# Fitting an antibody to a DUF2007 domain-containing protein

How does an antibody grip a surface that is greasy and charged at once? That was the problem posed by our target, a DUF2007 domain-containing protein from the TACK group. Its site combined a helix carrying both acidic and hydrophobic side chains, strands bearing lysine and arginine, and a loop containing phenylalanine. Burying hydrophobic atoms is generally favorable, but polar groups buried with them need partners to replace water.

The target sequence: MEVILYVKRENAEKLRNILLKDEVVSKANVIFKDAETMDKEGFYIRVMGDEEQCKKAIELSKDLAEEVTGEEREKILEIMRKEDEEMLSGFSGVFR

The starting antibody Fv: VH: QVQLVQSGAEVKKPGSSVKVSCKASGGTYNYRIDMWVRQAPGQGLEYLGYIVDQMGKINYNEKFKGRVTITADKSTSTAYMELSSLRSEDTAVYYCARLEYSYDYPGEWYWGQGTMVTVSS VL: DVVMTQSPLSLPVTLGQPASISCRSSQSLVNDTGNTVLSWFQQRPGQSPRRLIFKVSNRDSGVPDRFSGSGSGTDFTLKISRVEAEDVGVYYCMQSMENPYTFGQGTKLEIK

Modelled complex:
């Protein structure tokens, strides 16, 4: 199960620390990506885990970030999946 | 700075198994590829396999026909390689290598110091 | 298995002179996304291997610019423009196109 969050740059460090320190969410896969790829300032956050982990990530972030849904969610997931495939195809660190 | 520390040297009898560990400092929010390579005395490098635990991806060199098992433990930032049904030709230095990678920057490879495994009767 | 063939296997070089190492693959290393998945590794005496070059020509972080890679398809070259004493060691090419990933036999670089 996966959830996409969006955080403005001014709040990113604070949210990162909150998620890293939480005993439940820190065991999920939590990956940050600069929102520049969608011409936005700030970061997208991909949380991949079970229902409890994803729900808690949303709860912990509710004052700092928004859940991304709809077309925007599908667009960013498509970009992220392409980058995943490229990483696997060569161990290359292909992104900047 | 990431440092990879491997478990110590082992001497094994033919037919037994060995499990080599590879540990790094703390978890990260980056993807982690843990690759295992070996080098027999005086020989070149040989690929064993890799794991990307965060994507549920594992790749093995089929030459070993299921004798190799690669696992990872997220809570301890440790990868493991187990080789079963050991033979004298499995005598080698076993290396782990980790690539930490994110969407926003190229990753860096880190290498463990190597673990000598000697298989002798 | 994809066979990676290096030449020469032994390369004595005078300090300050260029060095060139050839690697050939038994099949194309161009993947479905158009990337050529060929890497070069260096192993100094008594040390772990380290990657120098990935995707033919991209230097890893901290690799001196005297190292360069080139080639396409099945024919690849690692060049050292000016060999230094610290460059002594064994150099390996590796393909990551098909399982199992395979290394060349290695090229031992020595100072004359």
């Amino acid at each position: 199960m996966e959830v996409i969050l969006y955080v403005k740059r001014e709040n990113a460090e604070k949210l990162r620390n909150i998620l890293l320190k939480d005993e439940v969410v820190s065991k999920a896969n939590v990956i940050f990506k600069d929102a520049e790829t969608m011409d936005k300032e700030g970061f997208y956050i991909r949380v991949m885990g079970d229902e409890e982990q994803c729900k808690k990530a949303i709860e912990l972030s509710k004052d700092l970030a928004e859940e991304v849904t709809g077309e925007e969610r599908e667009k960013i997931l498509e970009i992220m999946r392409k980058e995943d495939e490229e990483m696997l195809s060569g161990f290359s660190g292909v992104f900047r | 700075q990431v440092q990879l520390v491997q478990s110590g040297a082992e001497v094994k009898k033919p037919g037994s198994s060995v499990k080599v560990s590879c540990k790094a400092s703390g978890g990260t929010y980056n993807y982690r590829i843990d690759m295992w390579v070996r080098q027999a005395p005086g020989q070149g490098l040989e690929y064993l396999g890799y794991i990307v635990d965060q994507m549920g991806k594992i790749n093995y060199n089929e030459k070993f026909k299921g004798r190799v098992t690669i696992t990872a433990d997220k809570s301890t930032s440790t990868a493991y390689m187990e080789l079963s049904s050991l033979r004298s030709e499995d005598t080698a230095v076993y290396y782990c290598a980790r690539l930490e990678y994110s969407y926003d920057y190229p990753g860096e490879w880190y290498w463990g110091q190597g673990t000598m495994v000697t298989v002798s009767s | 298995d994809v066979v990676m063939t290096q030449s020469p296997l032994s390369l004595p070089v005078t300090l300050g002179q260029p060095a060139s190492i050839s690697c050939r693959s038994s099949q194309s290393l161009v993947n479905d996304t158009g990337n050529t998945v060929l890497s070069w590794f260096q192993q100094r005496p008594g040390q772990s291997p380290r990657r120098l070059i990935f995707k033919v020509s991209n230097r890893d972080s901290g690799v001196p610019d005297r190292f360069s890679g080139s080639g396409s398809g099945t024919d690849f070259t690692l060049k050292i423009s000016r060999v230094e004493a610290e460059d002594v060691g064994v150099y390996y090419c590796m393909q990551s196109m098909e399982n199992p990933y395979t290394f060349g036999q290695g090229t031992k670089l020595e100072i004359k």

All structures and shifts in binding here came from computation, not from experiment. The prefixes H: and L: mark the antibody's heavy and light chains, and unprefixed residues belong to the target. Numbering runs sequentially along each chain. Each variant was built on the current lead, initially the starting antibody, and compared with it.

## H:Tyr50Arg and L:Tyr101Trp

We begin with H:Tyr50Arg in CDR-H2 and L:Tyr101Trp in CDR-L3, where both tyrosines rested against the target's Phe91. Predicted binding was about the same, and neither mutation was kept.

The antibody shifted, with the arginine grazing Leu88 and the tryptophan meeting Ser89. H:Ile33 and H:Trp109 also left Phe91. Gains elsewhere, including a hydrogen bond from H:Tyr31 to Arg46, may have offset those losses.

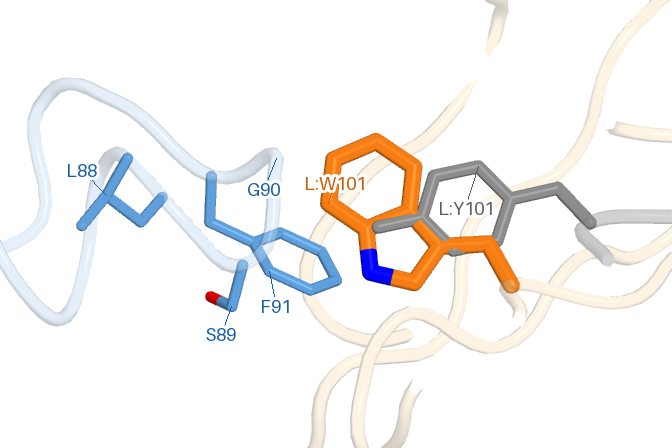
L:Tyr101Trp is shown with the old side chain in gray, the new one in orange, and target residues Leu88 through Phe91 in blue. Each close-up shows one of several predicted models, with close polar atoms joined by dashes; the text counts only contacts that most of the models share.

## H:Asp104Tyr

In CDR-H3, H:Asp104 lay against Lys33 and Asp34 and hydrogen-bonded to the Asp34 backbone. Tyrosine here was predicted to diminish binding, so the aspartate stayed.

The variant could not be placed reliably on the target. Perhaps a bulky ring suited this polar stretch of strand less well than a compact carboxylate beside a lysine.

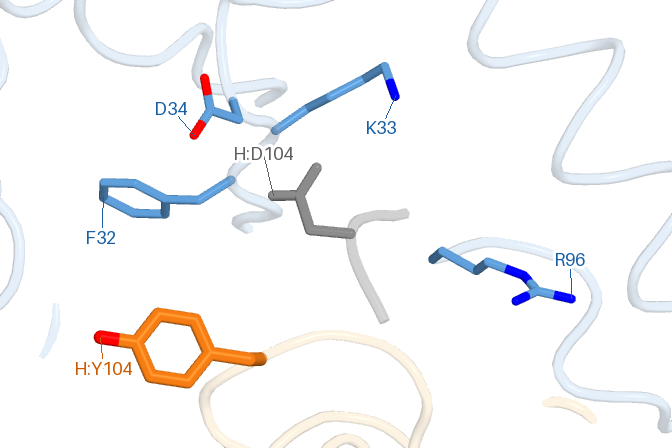
H:Asp104Tyr is laid onto the earlier design's pose, near target Lys33, Asp34 and Arg96.

## H:Met55Leu

H:Met55Leu replaced a CDR-H2 methionine that touched Asp84, Met87 and Leu88 on the helix. This variant outperformed the current lead in silico and took its place.

Leucine retained only the Asp84 contact. Elsewhere, H:Tyr101 left Phe95, while hydrogen bonds appeared from H:Tyr31 to Arg46 and from H:Lys74 to Asn29 and the Lys27 backbone. The shorter side chain may have helped indirectly, by letting other residues settle against the strands.

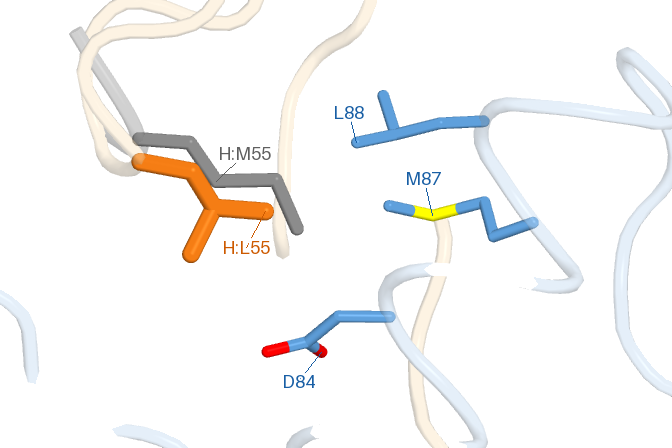
H:Met55Leu appears with target Asp84, Met87 and Leu88.

## H:Val52Leu

In the same loop, H:Val52 only just reached Leu88. With leucine there, the antibody was expected to be a stronger binder, and the mutation was carried forward.

The longer side chain nestled against Leu88, so its extra carbon probably filled a hydrophobic gap. H:Lys57 also gained a salt bridge to Glu85, L:Asn31 a hydrogen bond to Glu86, and L:Met94 a contact with Phe91, although H:Tyr101 lost touch with Val94.

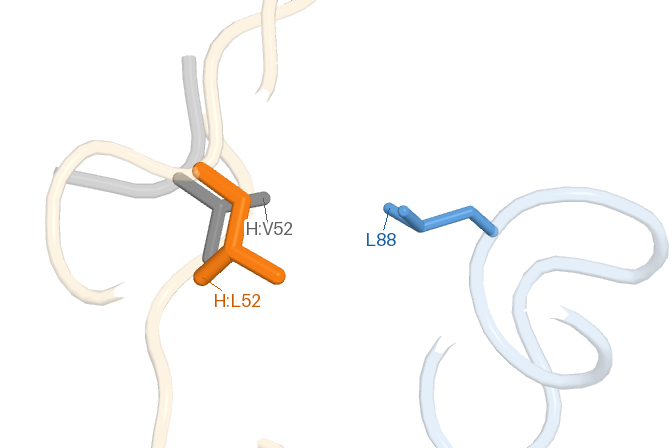
H:Val52Leu appears beside target Leu88.

## H:Tyr31Arg and H:Tyr105Arg

Here two tyrosines became arginines. H:Tyr31, in CDR-H1, lay against Ile31 and Met48 and hydrogen-bonded to Arg46, while H:Tyr105, in CDR-H3, brushed Phe95. The pair was predicted to diminish binding sharply and was dropped.

No dependable model of the complex emerged. A positive charge near Arg46 and hydrophobic strand residues could have been costly, but the two mutations' effects could not be separated.

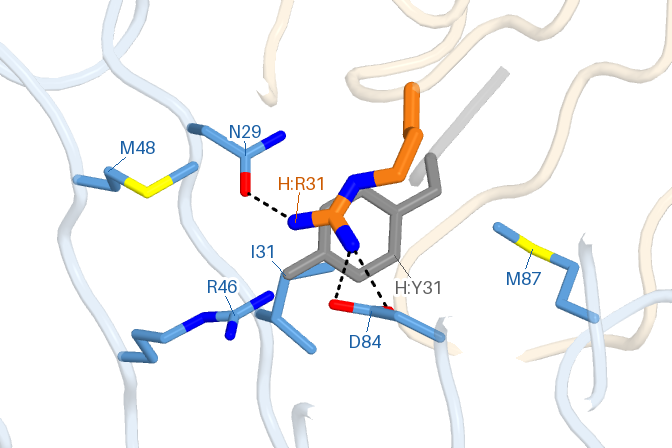
H:Tyr31Arg is shown among target Ile31, Arg46, Met48 and Asp84.

## H:Gln54Tyr

Back in CDR-H2, H:Gln54 touched Asn29 and hydrogen-bonded to it. The tyrosine variant underperformed badly in silico, leaving the current lead unchanged.

The ring still met Asn29, but without the hydrogen bond. The antibody moved, losing the H:Lys57 salt bridge to Glu85, the L:Asn31 bond to Glu86 and the H:Leu99 contact with Phe91. Pairing one amide with another had probably helped hold the interface in register.

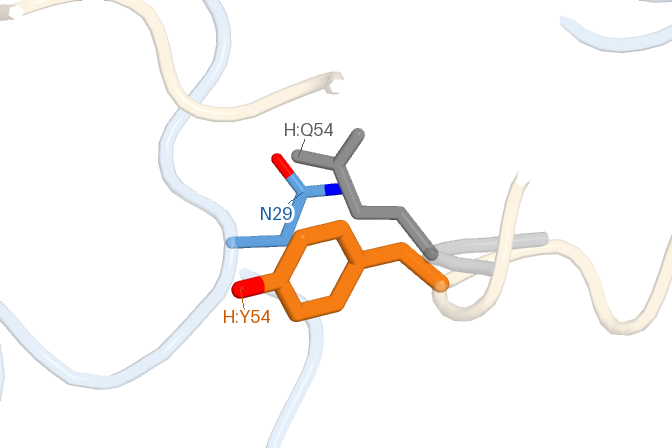
H:Gln54Tyr appears beside target Asn29.

## H:Arg32His

H:Arg32His altered a CDR-H1 residue that made only glancing contact with Asn29. The result was expected to be a weaker binder and was set aside.

Histidine found no lasting partner, and the antibody repositioned. H:Tyr29 gained contacts with Val30 and the Leu20 backbone, while H:Ile33 and H:Leu99 left Met87 and H:Tyr50 left Leu88. That looser hold on the helix may have been the cost, though the contacts did not reveal why histidine prompted it.

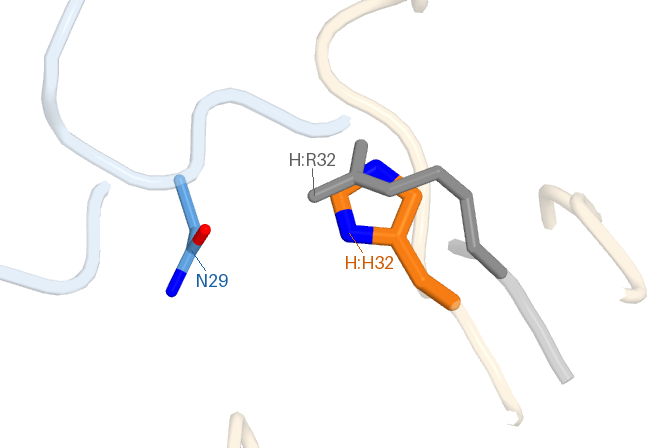
H:Arg32His is shown with target Asn29.

## H:Tyr31Phe and H:Tyr105Arg

H:Tyr31Phe removed the hydroxyl from the residue that bonded to Arg46 and touched Ile31 and Met48. It came with H:Tyr105Arg, at the position skimming Phe95. Together they were predicted to diminish binding greatly, and neither was retained.

The binding geometry was uncertain. It would be tempting to blame the missing hydroxyl, but H:Tyr105Arg had also accompanied H:Tyr31Arg and could have accounted for both losses.

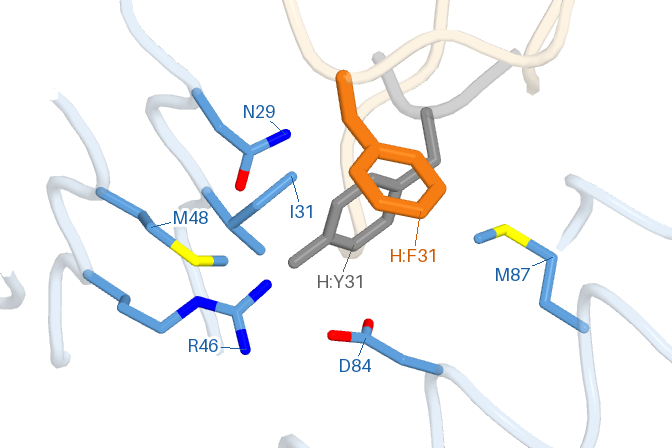
H:Tyr31Phe is shown among target Ile31, Arg46, Met48 and Asp84.

## H:Tyr101Phe and L:Tyr101Arg

This variant changed position 101 in both chains. H:Tyr101, in CDR-H3, hydrogen-bonded to Asp84 and touched Met87 and Gly93, while L:Tyr101 bonded to the Leu88 backbone and leaned on Phe91. H:Tyr101Phe with L:Tyr101Arg was predicted to boost binding, and both joined the current lead.

Phenylalanine kept only the Met87 contact, whereas arginine preserved both of its predecessor's interactions. L:Asn31 gained a hydrogen bond to Ser89, and H:Ile33 and H:Leu99 left Met87. Arginine's hydrocarbon stem and positive tip may have suited a greasy, acidic surface, but neither mutation could be credited alone.

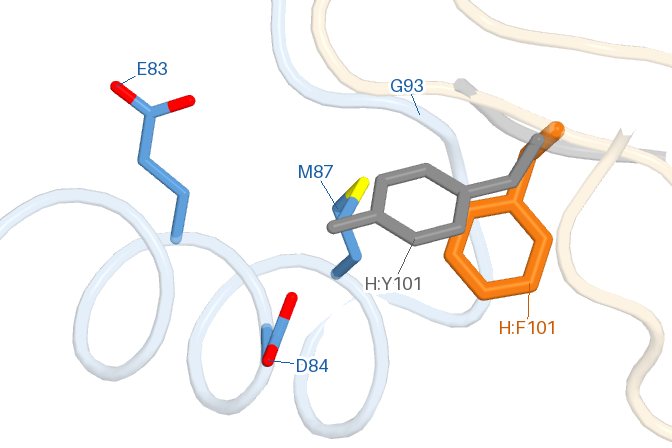
H:Tyr101Phe appears with target Glu83, Asp84, Met87 and Gly93.

## H:Trp109Leu

H:Trp109, in CDR-H3, pressed against Phe91 and hydrogen-bonded to its backbone. With leucine in its place, the antibody underperformed in silico, so tryptophan remained.

Leucine made neither interaction and merely grazed Phe95. The indole likely mattered because it offered a broad surface and a hydrogen-bond donor in a single side chain.

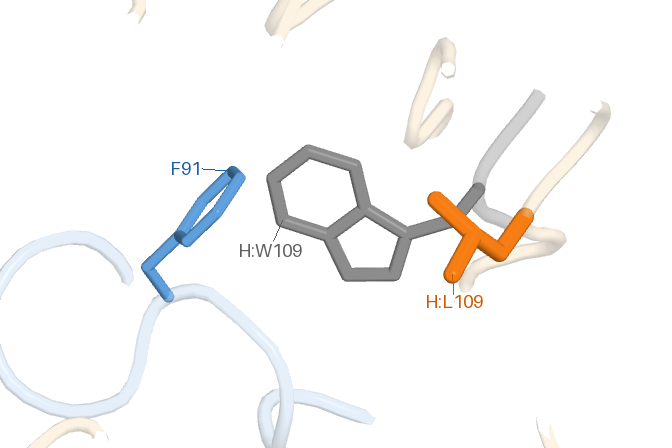
H:Trp109Leu appears beside target Phe91.

## L:Val37Leu

L:Val37Leu lengthened a CDR-L1 side chain that sat against Gly90. It performed on a par with the current lead in silico and was not adopted.

Leucine touched Ser89 instead, and L:Asn31 lost its hydrogen bond to that serine. The added bulk apparently rearranged contacts without a net benefit.

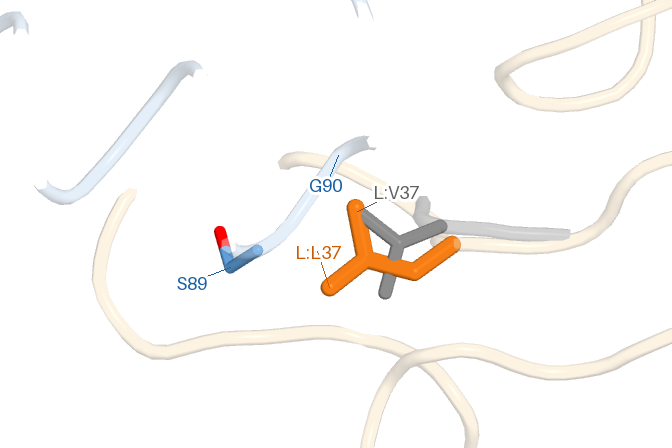
L:Val37Leu is shown with target Ser89 and Gly90.

## L:Lys55Phe

In CDR-L2, L:Lys55 lay at the fringe of Glu86, Ser92 and Gly93. Substituting phenylalanine was predicted to leave binding essentially unchanged, and the lysine stayed.

The ring settled against Gly90 and Phe95, and H:Tyr29 reached Ser26, but L:Asn35 lost its hydrogen bond to Glu86. The new packing and the polar loss may have roughly cancelled.

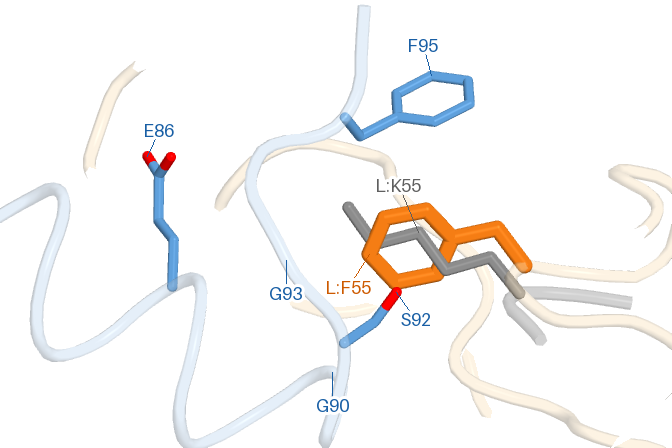
L:Lys55Phe appears among target Glu86, Gly90, Ser92, Gly93 and Phe95.

## H:Arg32Asn

H:Arg32Asn returned to the arginine that skimmed Asn29. This variant was expected to bind about as well as the current lead, which stayed in place.

Asparagine had no persistent target contact, while L:Asn35 gained packing against Glu86. Arginine's charge and length therefore seemed dispensable, suggesting that the earlier penalty arose from something particular to histidine.

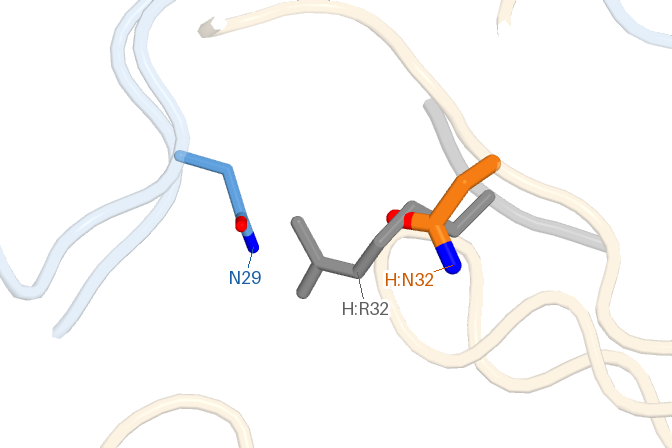
H:Arg32Asn is shown with target Asn29.

## H:Tyr31Trp and H:Asp104Tyr

H:Tyr31Trp enlarged the ring that touched Ile31, Met48 and Met87 and bonded to Arg46. Alongside it, H:Asp104Tyr replaced the aspartate at Lys33 and Asp34. A much weaker binder was expected from this combination, and it was discarded.

Modelling gave no trustworthy arrangement. H:Asp104Tyr alone had cost less, hinting that tryptophan added to the damage, although that comparison came from an earlier lead.

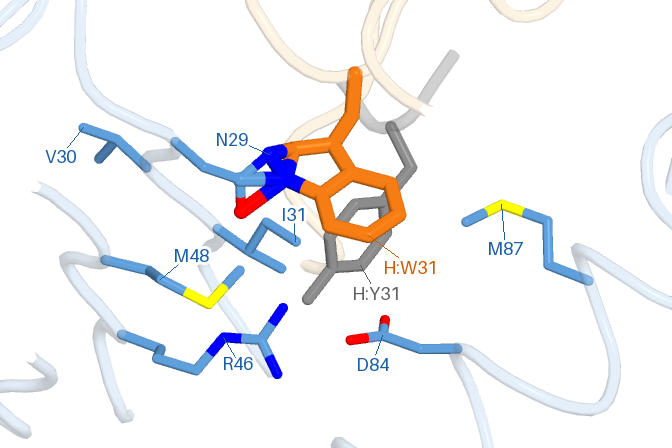
H:Tyr31Trp is shown among target Ile31, Arg46, Met48 and Met87.

## H:Pro106Leu and L:Phe54Asp

H:Pro106, in CDR-H3, shared a backbone-to-backbone hydrogen bond with Gly93, and the framework residue L:Phe54 rested on Ser92. Changing them to leucine and aspartate, respectively, was predicted to diminish binding. Neither mutation went forward.

Leucine reached Phe91 but gave up the Gly93 bond, and aspartate found no stable partner. As the antibody shifted, H:Tyr50 moved from Leu88 to Val94 and Phe95, H:Ile33 left Leu88, and H:Met35 left Phe91. Losing proline's rigidity, trading a ring for a charge, or both could have been responsible.

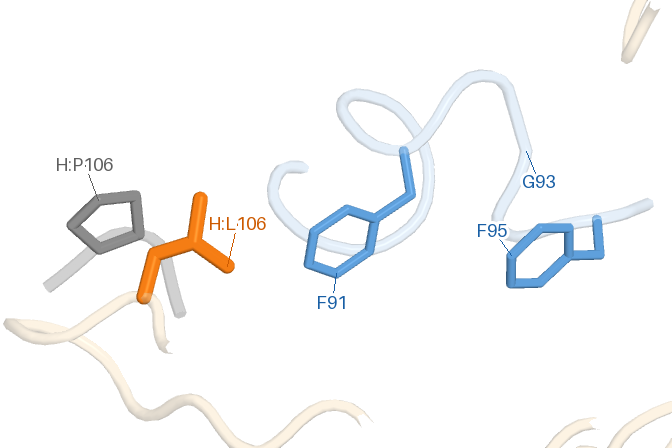
H:Pro106Leu appears with target Phe91, Gly93 and Phe95.

## H:Asp104Glu and H:Trp109Met

H:Asp104Glu extended the acid beside Lys33 and Asp34, while H:Trp109Met replaced the indole that held Phe91. The variant underperformed in silico and was not kept.

Glutamate reproduced aspartate's contacts, including the backbone hydrogen bond, but methionine scarcely reached Phe91. H:Tyr103 also lost its packing against Asp84. Given the H:Trp109Leu result, losing tryptophan was the likelier cause, though glutamate was never tested alone.

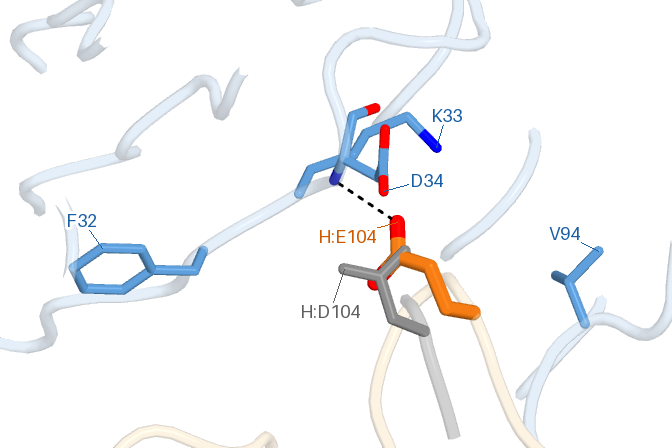
H:Asp104Glu is shown with target Phe32, Lys33, Asp34 and Val94.

## H:Tyr103Val

H:Tyr103, in CDR-H3, touched Ile31 and Lys33 on a strand and the helical residues Met80, Glu83, Asp84 and Met87. It also hydrogen-bonded to Arg46 and Asp84. Valine here was predicted to diminish binding severely, so tyrosine stayed.

No convincing bound structure was obtained. A short, nonpolar side chain presumably could neither span the gap between strand and helix nor satisfy the charged groups there.

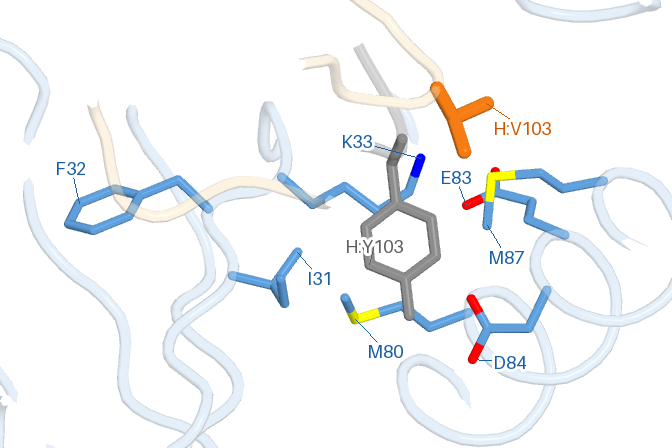
H:Tyr103Val appears among target Ile31, Lys33, Met80, Glu83, Asp84 and Met87.

## H:Val52Leu, H:Met55Leu, H:Tyr101Phe and L:Tyr101Arg together

The best design overall carried these four mutations. It was expected to be a far stronger binder than the starting antibody, and its interface was modelled with moderate confidence.

Its sequence: VH: QVQLVQSGAEVKKPGSSVKVSCKASGGTYNYRIDMWVRQAPGQGLEYLGYILDQLGKINYNEKFKGRVTITADKSTSTAYMELSSLRSEDTAVYYCARLEFSYDYPGEWYWGQGTMVTVSS VL: DVVMTQSPLSLPVTLGQPASISCRSSQSLVNDTGNTVLSWFQQRPGQSPRRLIFKVSNRDSGVPDRFSGSGSGTDFTLKISRVEAEDVGVYYCMQSMENPRTFGQGTKLEIK

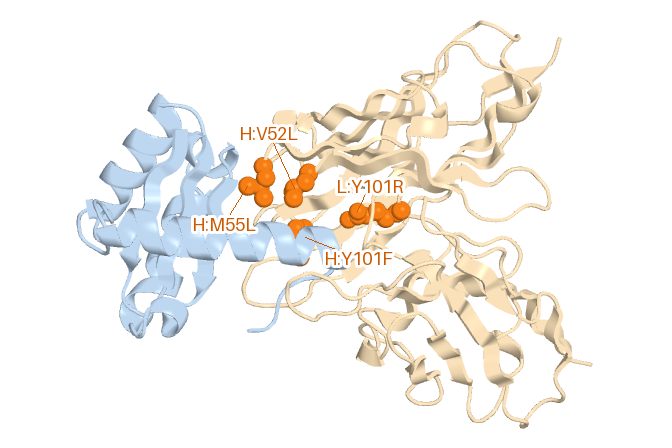
The whole final complex is shown with the target in pale blue, the antibody in pale orange, and side chains that differ from the start as orange spheres.

So what did this target want? Where strands met helix, the predictions favored tyrosine at H:103, combining broad packing with hydrogen bonds to Arg46 and Asp84. Along the strands, they favored glutamine at H:54 for Asn29 and a compact acid at H:104 beside Lys33. Tyrosine at H:31 also looked worth keeping, though it was never changed alone.

Along the helix, the predictions preferred leucines at H:52 and H:55, and phenylalanine at H:101 paired with arginine at L:101. In the adjoining loop, they favored surrounding Phe91 with hydrophobic side chains while bonding to its backbone, both of which tryptophan accomplished at H:109.

The substitutions tried at L:37 and L:55 made little predicted difference, nor did asparagine at H:32. The changes to avoid, according to the predictions, were smaller aliphatic residues at H:103 or H:109, tyrosine at H:54 or H:104, and histidine at H:32. H:Tyr105Arg, H:Pro106Leu and L:Phe54Asp remained suspect, having appeared only in unfavorable pairs. Overall, the models favored close hydrophobic packing on the helix and loop, held in register by well-matched polar partners on the strands.